# Optimising a nanobody against a bacterial pterin synthase

The target was 6-carboxy-5,6,7,8-tetrahydropterin synthase from a Deltaproteobacteria bacterium, an enzyme on the bacterial route to queuosine, a modified nucleoside of tRNA. The sequence used may be one domain of it.

Target sequence: MFRVTQELRLCYGHRLLGHPGKCARLHGHNARVFLVLRAASVDAKGMVIDFDVLEQRARRYLDEALDHRMLLQQGDPACAALAGIGETFVALEVPPTAENLAKLIFEQLLRAGLPLAEVRLEEQPGSTASYGSP

The binder was a nanobody, a single antibody domain that contacts its target mainly through three loops, CDR1 to CDR3.

Starting sequence: QVQLQESGGGLVQPGGSLTLSCAASGYTFGIAKMGWFRQAPGKENEGVAAIGIVFGGTTYADSVKGRFTISRDNAKDTVYLRMNSLKPEDTAIYYCASKLGLIYPSDEYDYWGQGTQVTVSS

This is the structural model for those sequences.
Amino acid sequence: MFRVTQELRLCYGHRLLGHPGKCARLHGHNARVFLVLRAASVDAKGMVIDFDVLEQRARRYLDEALDHRMLLQQGDPACAALAGIGETFVALEVPPTAENLAKLIFEQLLRAGLPLAEVRLEEQPGSTASYGSP
Amino acid sequence: QVQLQESGGGLVQPGGSLTLSCAASGYTFGIAKMGWFRQAPGKENEGVAAIGIVFGGTTYADSVKGRFTISRDNAKDTVYLRMNSLKPEDTAIYYCASKLGLIYPSDEYDYWGQGTQVTVSS
Repeated sequence: MFRVTQELRLCYGHRLLGHPGKCARLHGHNARVFLVLRAASVDAKGMVIDFDVLEQRARRYLDEALDHRMLLQQGDPACAALAGIGETFVALEVPPTAENLAKLIFEQLLRAGLPLAEVRLEEQPGSTASYGSP
Repeated sequence: QVQLQESGGGLVQPGGSLTLSCAASGYTFGIAKMGWFRQAPGKENEGVAAIGIVFGGTTYADSVKGRFTISRDNAKDTVYLRMNSLKPEDTAIYYCASKLGLIYPSDEYDYWGQGTQVTVSS
């Protein structure tokens, strides 16, 4: 199996509502997103995918949906507070954990026609959550 | 940049069933939520059902709970509204709508279909 990986940067803020530790406070990450593809064969040019196409489509989604945004769970009181000062935010139906963000990115980019095997999200050096096909 | 096309509307007797479909095209990978709205003559547009595209959470208006089911087929970029036990009060133009990302506080959906008529009468 051929395997290719593309890294992209993602900057976001969040909190985990009800967490007993530090993650309950609003905080942010300069995260790394790794897009992994697997293929049994390559195309006529010897590629699994053109890295420029992969990066362009992924960058567009990340920039429009997540990058430089506050990611909160629906019903988090911070949502009303941010609205009250004229700020926008993302509200997810699930906690905005690295695991759920990896799933969100994977599913949306798969729908973009990127045949991803996996998304890995590294919120800080050494801490990575992954989602993908079995 | 997203186009939504509804289908499946029509005339049905009270107690009957219909399934509406909404196919999305264009920049569909940015769609995070899709929903169905309806507008009866002389009434305000009301939300009927919504579904999160990735995590699958559903919401329903109280007037349709237990009778309507929203579902999705992400491979086809399509959502469905299965409407059972239809009543004359369900008569309306049904609109499909999509929201790119989940950016708030705006509750507005970003793209709308042209609508499909559902008429429930004897």

Residues are numbered sequentially along each chain. Every structure and every ranking below came from computation, and no experiment stands behind them.

The site combined helices, a strand and loops. In the starting model, CDR1 lay near target helix residues R60, Y61, E64, Q108 and R111. CDR2 covered K103, L104 and E107, and reached the loop residues E93 and V94. CDR3 ran beside the target's F89, A91 and L92, forming backbone hydrogen bonds from L102 to A91 and from Y104 to F89. The surface was therefore mixed: nonpolar along the strand, with charged residues around it. The starting nanobody served as the first parent sequence.

## 1. L102F

The first mutation, L102F, enlarged a nonpolar CDR3 side chain beside the target strand. The design ranked lower than the parent sequence, which was kept. L102 had touched target A91 and L92. F102 preserved the backbone pairing with A91 but rested against L92 and L104 instead, while Y27 in CDR1 lost its contacts with R60 and E64. The bulkier ring probably suited this spot less well than leucine.

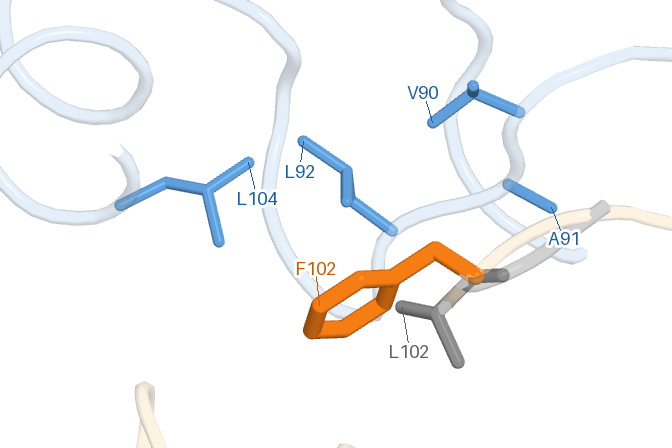
L102F in close-up, with the old side chain in gray, the new one in orange and target residues, including A91, L92 and L104, in blue. Each close-up shows one of several predicted models, with close polar atoms joined by dashes; the text counts only contacts that most of the models share.

## 2. F55Y and P105N

This design joined F55Y in CDR2 to P105N in CDR3. It ranked far lower, and the parent sequence stayed in place. Y55 kept most of F55's contacts, on target E93, V94, N100 and K103, and its side chain gained a hydrogen bond to the backbone of N100, but it lost L104. N105 lost all of P105's contacts with A83, T88 and F89. Polar asparagine was probably a poor substitute on that largely nonpolar patch, though the two mutations were not separated. Y27 also lost its packing against R60 and E64.

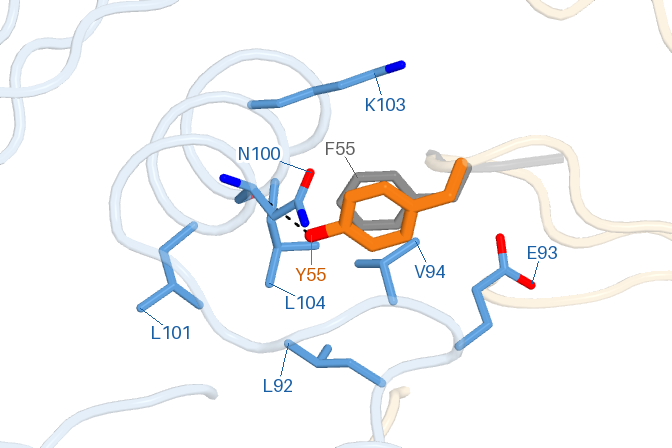
F55Y in close-up, with target residues E93, V94, N100, K103 and L104.

## 3. Y104E and P105M

Two neighbouring CDR3 positions changed here: Y104E introduced a negative charge, and P105M a flexible nonpolar chain. By the score the design was far inferior, so the parent sequence remained. Y104 had lain against target F89 and A91; E104 kept only the backbone pairing with F89. M105 held no lasting contact, so A83, T88 and F89 lost that partner too. A charged side chain is an unlikely match for F89 and A91, but the share owed to each mutation is unknown.

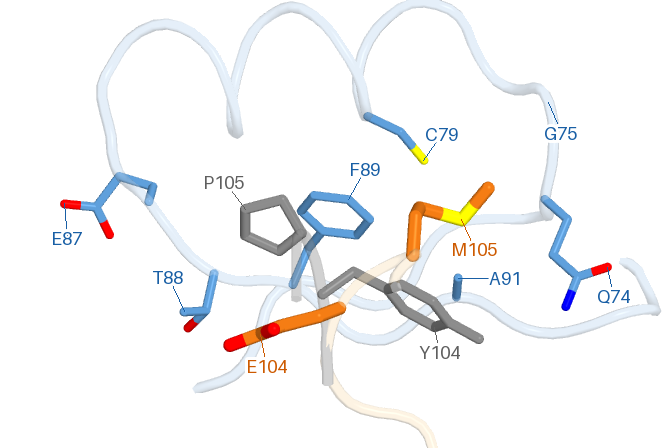
Y104E and P105M in close-up, with target residues T88, F89 and A91.

## 4. I103V

I103V trimmed a CDR3 side chain lying against target R69 and T88. Again the design ranked lower, and the parent sequence was retained. V103 still touched both residues. The listed losses were elsewhere: Y27 from E64, F29 from Y61, and I53 from R111. Valine's smaller size may have filled the space less well, but the local contacts do not show it.

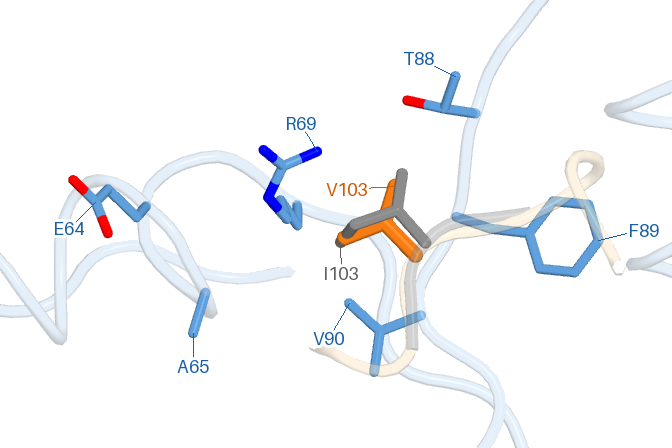
I103V in close-up, with target residues R69, T88 and F89.

## 5. Y27W and F29Y

Both mutations fell in CDR1, Y27W exchanging one aromatic residue for another and F29Y adding a hydroxyl group. The design scored level with the parent sequence, which was not replaced. W27 stayed against target R60 and E64 but lost the hydrogen bond Y27 had made to E64. Y29 kept F29's contacts with Y61, R111 and A112, and its backbone gained a hydrogen bond to Q108. Since both positions remained aromatic, a small net effect is plausible.

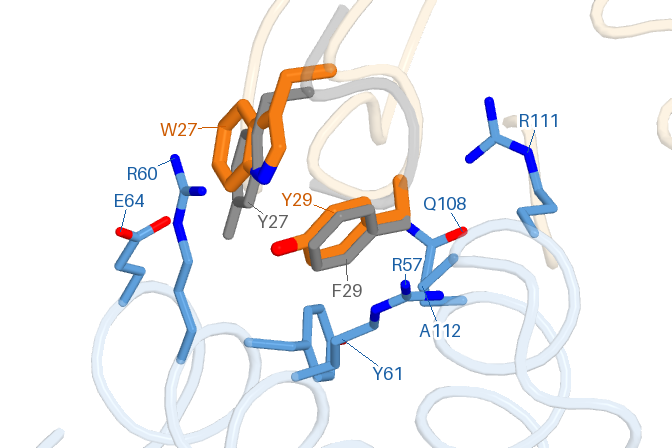
Y27W and F29Y in close-up, with target residues R60, Y61, E64, Q108 and R111.

## 6. Y27M and G30L

CDR1 changed twice again, through Y27M and G30L. This design was superior by the score and became the new parent sequence. M27 kept contact with target R60 but gave up E64, including the hydrogen bond. L30 took up a contact with E64, where G30 had only grazed Y61 and Q108. Other contacts disappeared: N74 with R111, L102 with A91, and I103 with T88. The contact list does not explain the gain, nor can it be assigned to either mutation.

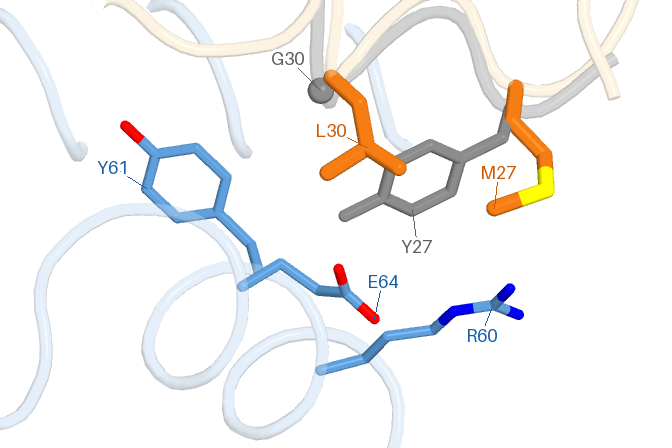
Y27M and G30L in close-up, with target residues R60, Y61 and E64.

## 7. L30G and G52Y

L30G restored the original glycine in CDR1, while G52Y placed an aromatic side chain in CDR2. The result ranked far lower than the parent sequence, which carried on. In the parent, L30 had touched target E64 and G52 had only brushed E93. The calculation settled on no reliable placement for the new design, so its contacts cannot be compared, and the cause stays open.

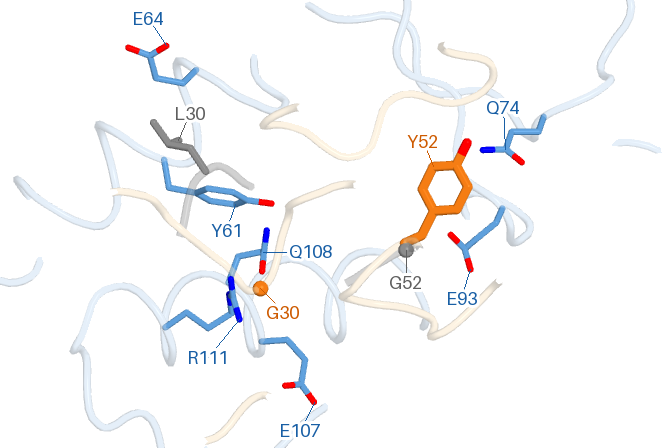
L30G and G52Y laid onto the earlier design's pose, with target residues E64, Q74, E93 and Q108.

## 8. F29Y, G52Y, G57R and G101L

Four mutations came together: F29Y in CDR1, G52Y and G57R in CDR2, and G101L in CDR3. The design ranked higher and took over as the parent sequence. Y29 matched F29's contacts. Y52 gained a hydrogen bond to target Q74 and lay against Q74 and E93. R57 also hydrogen-bonded Q74 and touched E93, replacing the backbone hydrogen bond G57 had made to E93. L101 reached E64 and A65, where glycine had touched nothing. Three glycines had gained side chains that found partners, which may have helped, but no single mutation can claim the gain.

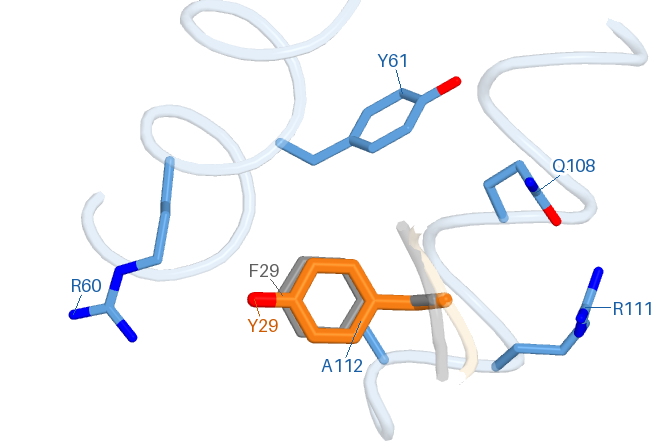
F29Y in close-up, with target residues Y61, Q108, R111 and A112.

## 9. V54T, R57T, L101G and Y104F

This set comprised V54T and R57T in CDR2, with L101G and Y104F in CDR3. By the score it was far inferior, leaving the parent sequence as it was. T54 lost target Q108 but kept K103, L104 and E107. T57 stayed with E93, through hydrogen bonds and packing, yet lost Q74. G101 surrendered E64 and A65. F104 kept all of Y104's listed contacts. The smaller side chains at 54, 57 and 101 may have cost useful surface; the effect of Y104F alone remains unknown.

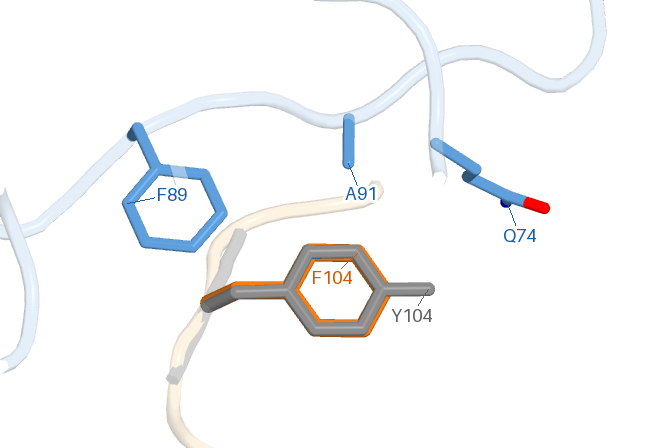
Y104F in close-up, with target residues Q74, F89 and A91.

## 10. Y104I

Y104I, made alone, replaced the CDR3 tyrosine with a branched nonpolar residue. It ranked lower, and the parent sequence was kept. Y104 had paired with the backbone of target F89 and lain against F89 and A91. I104 lost the pairing and only skimmed T88 and F89. New contacts from L30 to Y61 and E64 did not offset this. Nonpolar character alone was apparently not enough here, and the aromatic ring probably mattered.

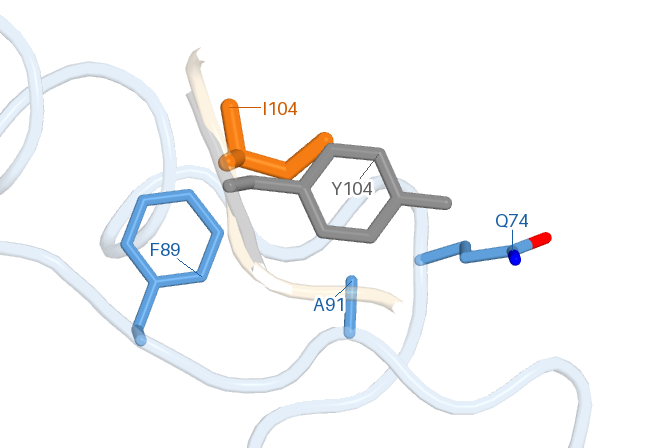
Y104I in close-up, with target residues F89 and A91.

## 11. Y29H and R57G

Y29H altered CDR1, and R57G returned a CDR2 position to glycine. The design was far inferior by the score, so the parent sequence persisted. H29 kept the backbone hydrogen bond to target Q108 and its contacts with R111 and A112, but lost Y61. G57 recovered a backbone hydrogen bond to E93 while losing the arginine's link to Q74. Losing the large, positively charged side chain beside negatively charged E93 may have hurt, although the mutations were not tested apart.

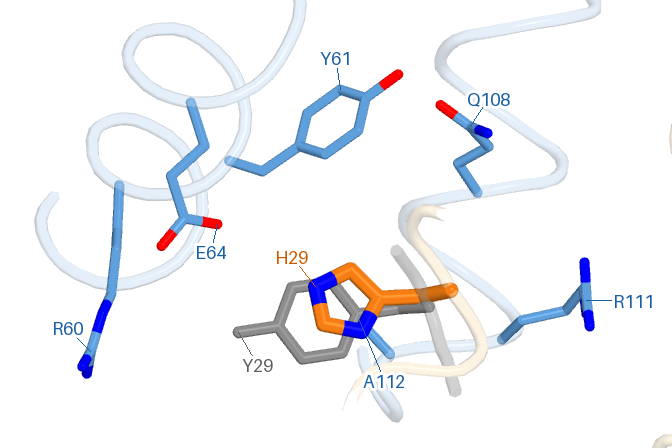
Y29H in close-up, with target residues Y61, Q108, R111 and A112.

## 12. Y52K, V54L, L101M and Y104N

Here Y52K and V54L changed CDR2, while L101M and Y104N changed CDR3. The design ranked far lower, and the parent sequence was untouched. The parent residues had covered Q74 and E93 (Y52), the K103 to Q108 helix (V54), E64 and A65 (L101), and F89 and A91 (Y104). No trustworthy placement emerged for the variant. Small, polar asparagine was a doubtful replacement for tyrosine beside F89, but the failure cannot be pinned on it.

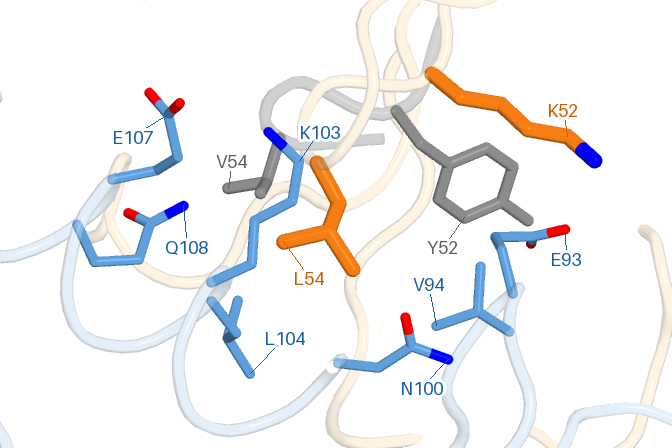
Y52K and V54L in close-up, with target residues E93, K103, L104, E107 and Q108.

## 13. Y52I and R57G

Two CDR2 residues that shared target Q74 were replaced, by Y52I and R57G. Far inferior by the score, the design left the parent sequence standing. I52 still touched E93, and G57 made a backbone hydrogen bond to it, but both side-chain hydrogen bonds to Q74 were gone. Neither isoleucine nor glycine has a side chain able to restore them, which probably contributed.

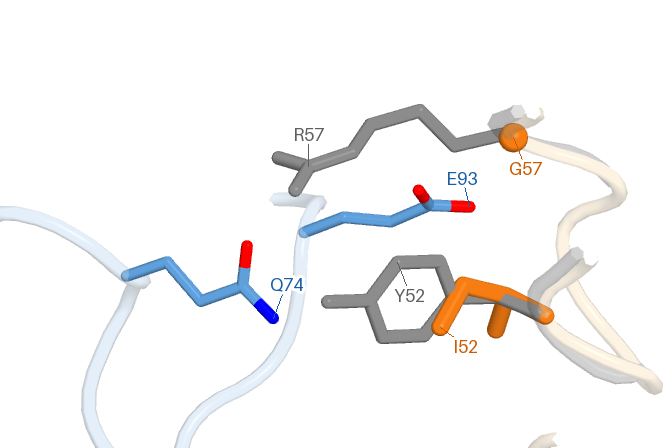
Y52I and R57G in close-up, with target residues Q74 and E93.

## 14. T28D, L30Y, L101M and L102F

T28D and L30Y altered CDR1, while L101M and L102F altered CDR3. This design ranked lower than the parent sequence, which stayed. D28 exchanged a backbone hydrogen bond to target R111 for a salt bridge with the target's own R57. Y30 gained contacts with Y61, Q108 and A112 and a hydrogen bond to E64. M101 held E64 and A65, and F102 added L104. Y29, however, lost Q108 and A112. On balance the contacts looked richer, so they do not explain the lower rank.

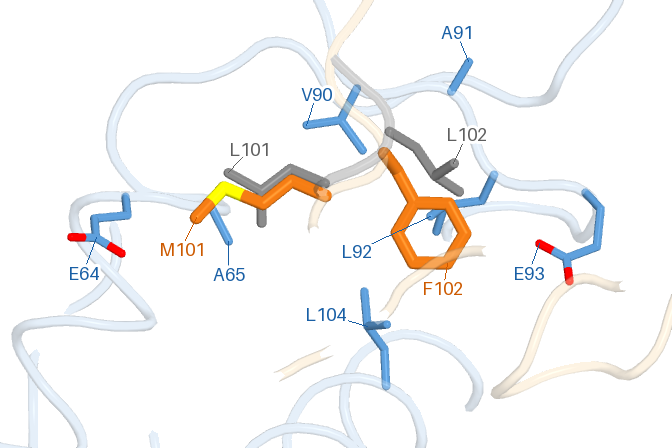
L101M and L102F in close-up, with target residues E64, A65, A91, L92 and L104.

## 15. I31V

I31V removed one carbon from a CDR1 side chain. The design was level with the parent sequence, which was not replaced. Position 31 met the target through a backbone hydrogen bond to Q108, and V31 kept it. Because that bond does not use the side chain, a conservative trim would be expected to matter little.

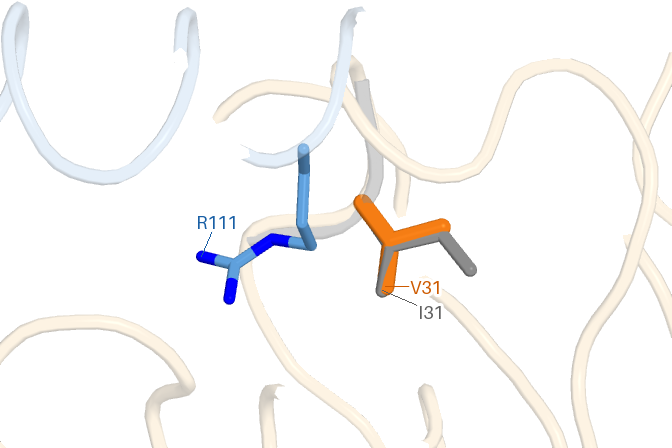
I31V in close-up, with target residue R111.

## 16. L30G

L30G, now made alone, put glycine back in CDR1. The design proved superior by the score and became the parent sequence. L30 had only grazed target Y61, E64 and Q108, whereas G30 formed two backbone hydrogen bonds with Q108. Y29 gained packing and a hydrogen bond to E64 while losing Q108 and R111, and T28 exchanged R111 for R60. Without a side chain in the way, the loop may have met the helix more closely. The same mutation had failed alongside G52Y in an earlier parent, so its value may depend on its surroundings.

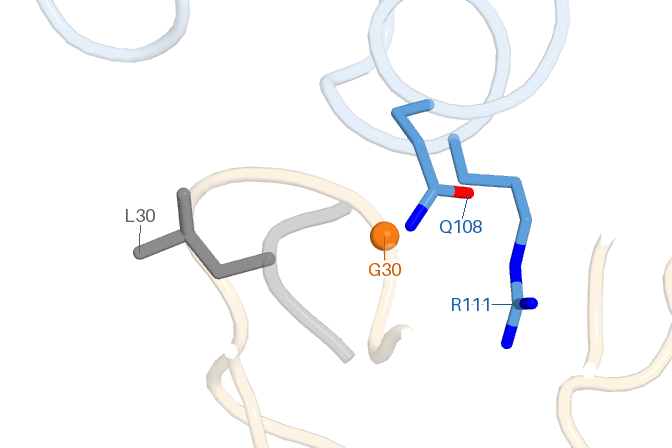
L30G in close-up, with the old binder laid onto the new pose and target residues Q108 and R111.

## 17. Y29M, R57I, L102R and I103S

The last design combined Y29M in CDR1, R57I in CDR2, and L102R and I103S in CDR3. It ranked far lower, and the parent sequence held. The parent residues had met target Y61 and E64 (Y29), Q74 and E93 (R57), the backbone of A91 (L102) and R69 (I103). The variant found no dependable placement. Placing positively charged arginine beside the nonpolar strand was probably unfavourable, but four simultaneous mutations prevent a firm assignment.

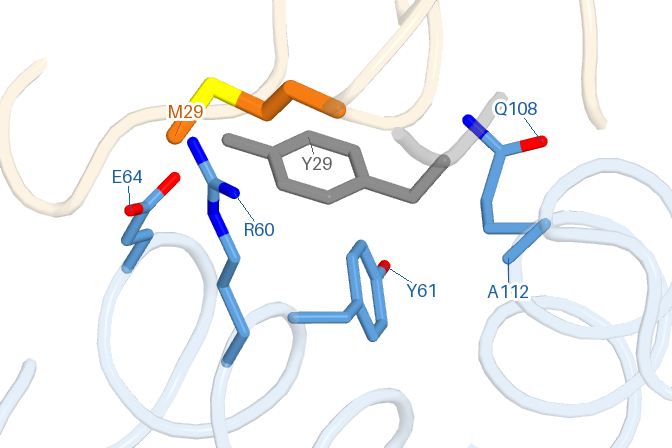
Y29M laid onto the earlier design's pose, with target residues R60, Y61, E64 and Q108.

## The final design

The best design overall was the one produced by L30G. It differed from the starting nanobody by Y27M, F29Y, G52Y, G57R and G101L, with position 30 back to its original glycine. It ranked far higher than the start, and its interface was predicted with confidence.

Final sequence: QVQLQESGGGLVQPGGSLTLSCAASGMTYGIAKMGWFRQAPGKENEGVAAIYIVFGRTTYADSVKGRFTISRDNAKDTVYLRMNSLKPEDTAIYYCASKLLLIYPSDEYDYWGQGTQVTVSS

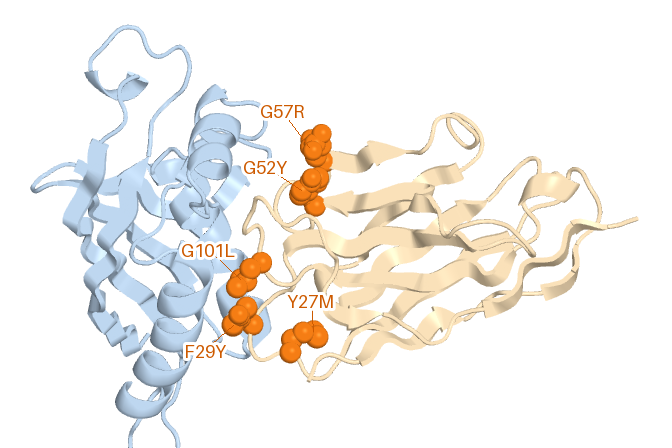
The whole final complex, with the target in pale blue, the binder in pale orange and the side chains that differ from the start as orange spheres.

## What this target wants from a binder

The predictions favored a nonpolar, well-fitted CDR3 along the target strand. Leucine at 102 outranked phenylalanine in a single test, and isoleucine at 103 outranked valine. Tyrosine at 104 outranked isoleucine; glutamate and asparagine appeared there only in poorly ranked combinations, and phenylalanine was never tested alone. P105 covered A83 and T88, and both replacements lost that contact, though always with a partner mutation. Leucine at 101 added contact with E64 and A65.

In CDR2, the predictions favored side chains able to hydrogen-bond Q74 and lie beside E93, as Y52 and R57 did. V54 and F55 covered the K103 to Q108 helix with nonpolar surface. Every replacement at these four positions in later parents, and F55Y in the first, came in company, so their separate worth is uncertain.

In CDR1, tyrosine at 29 served Y61 and E64, while glycine at 30 let the backbone bond to Q108 in the final setting. Valine was tolerated at 31. Methionine at 27 was carried forward but never isolated. The framework salt bridge from D77 to R111 was never tested.

The predictions advise against charged or small polar residues facing F89, A91 and L92, and against stripping away the side chains that reach Q74. They also caution against counting contacts alone: one design gained several and still ranked lower.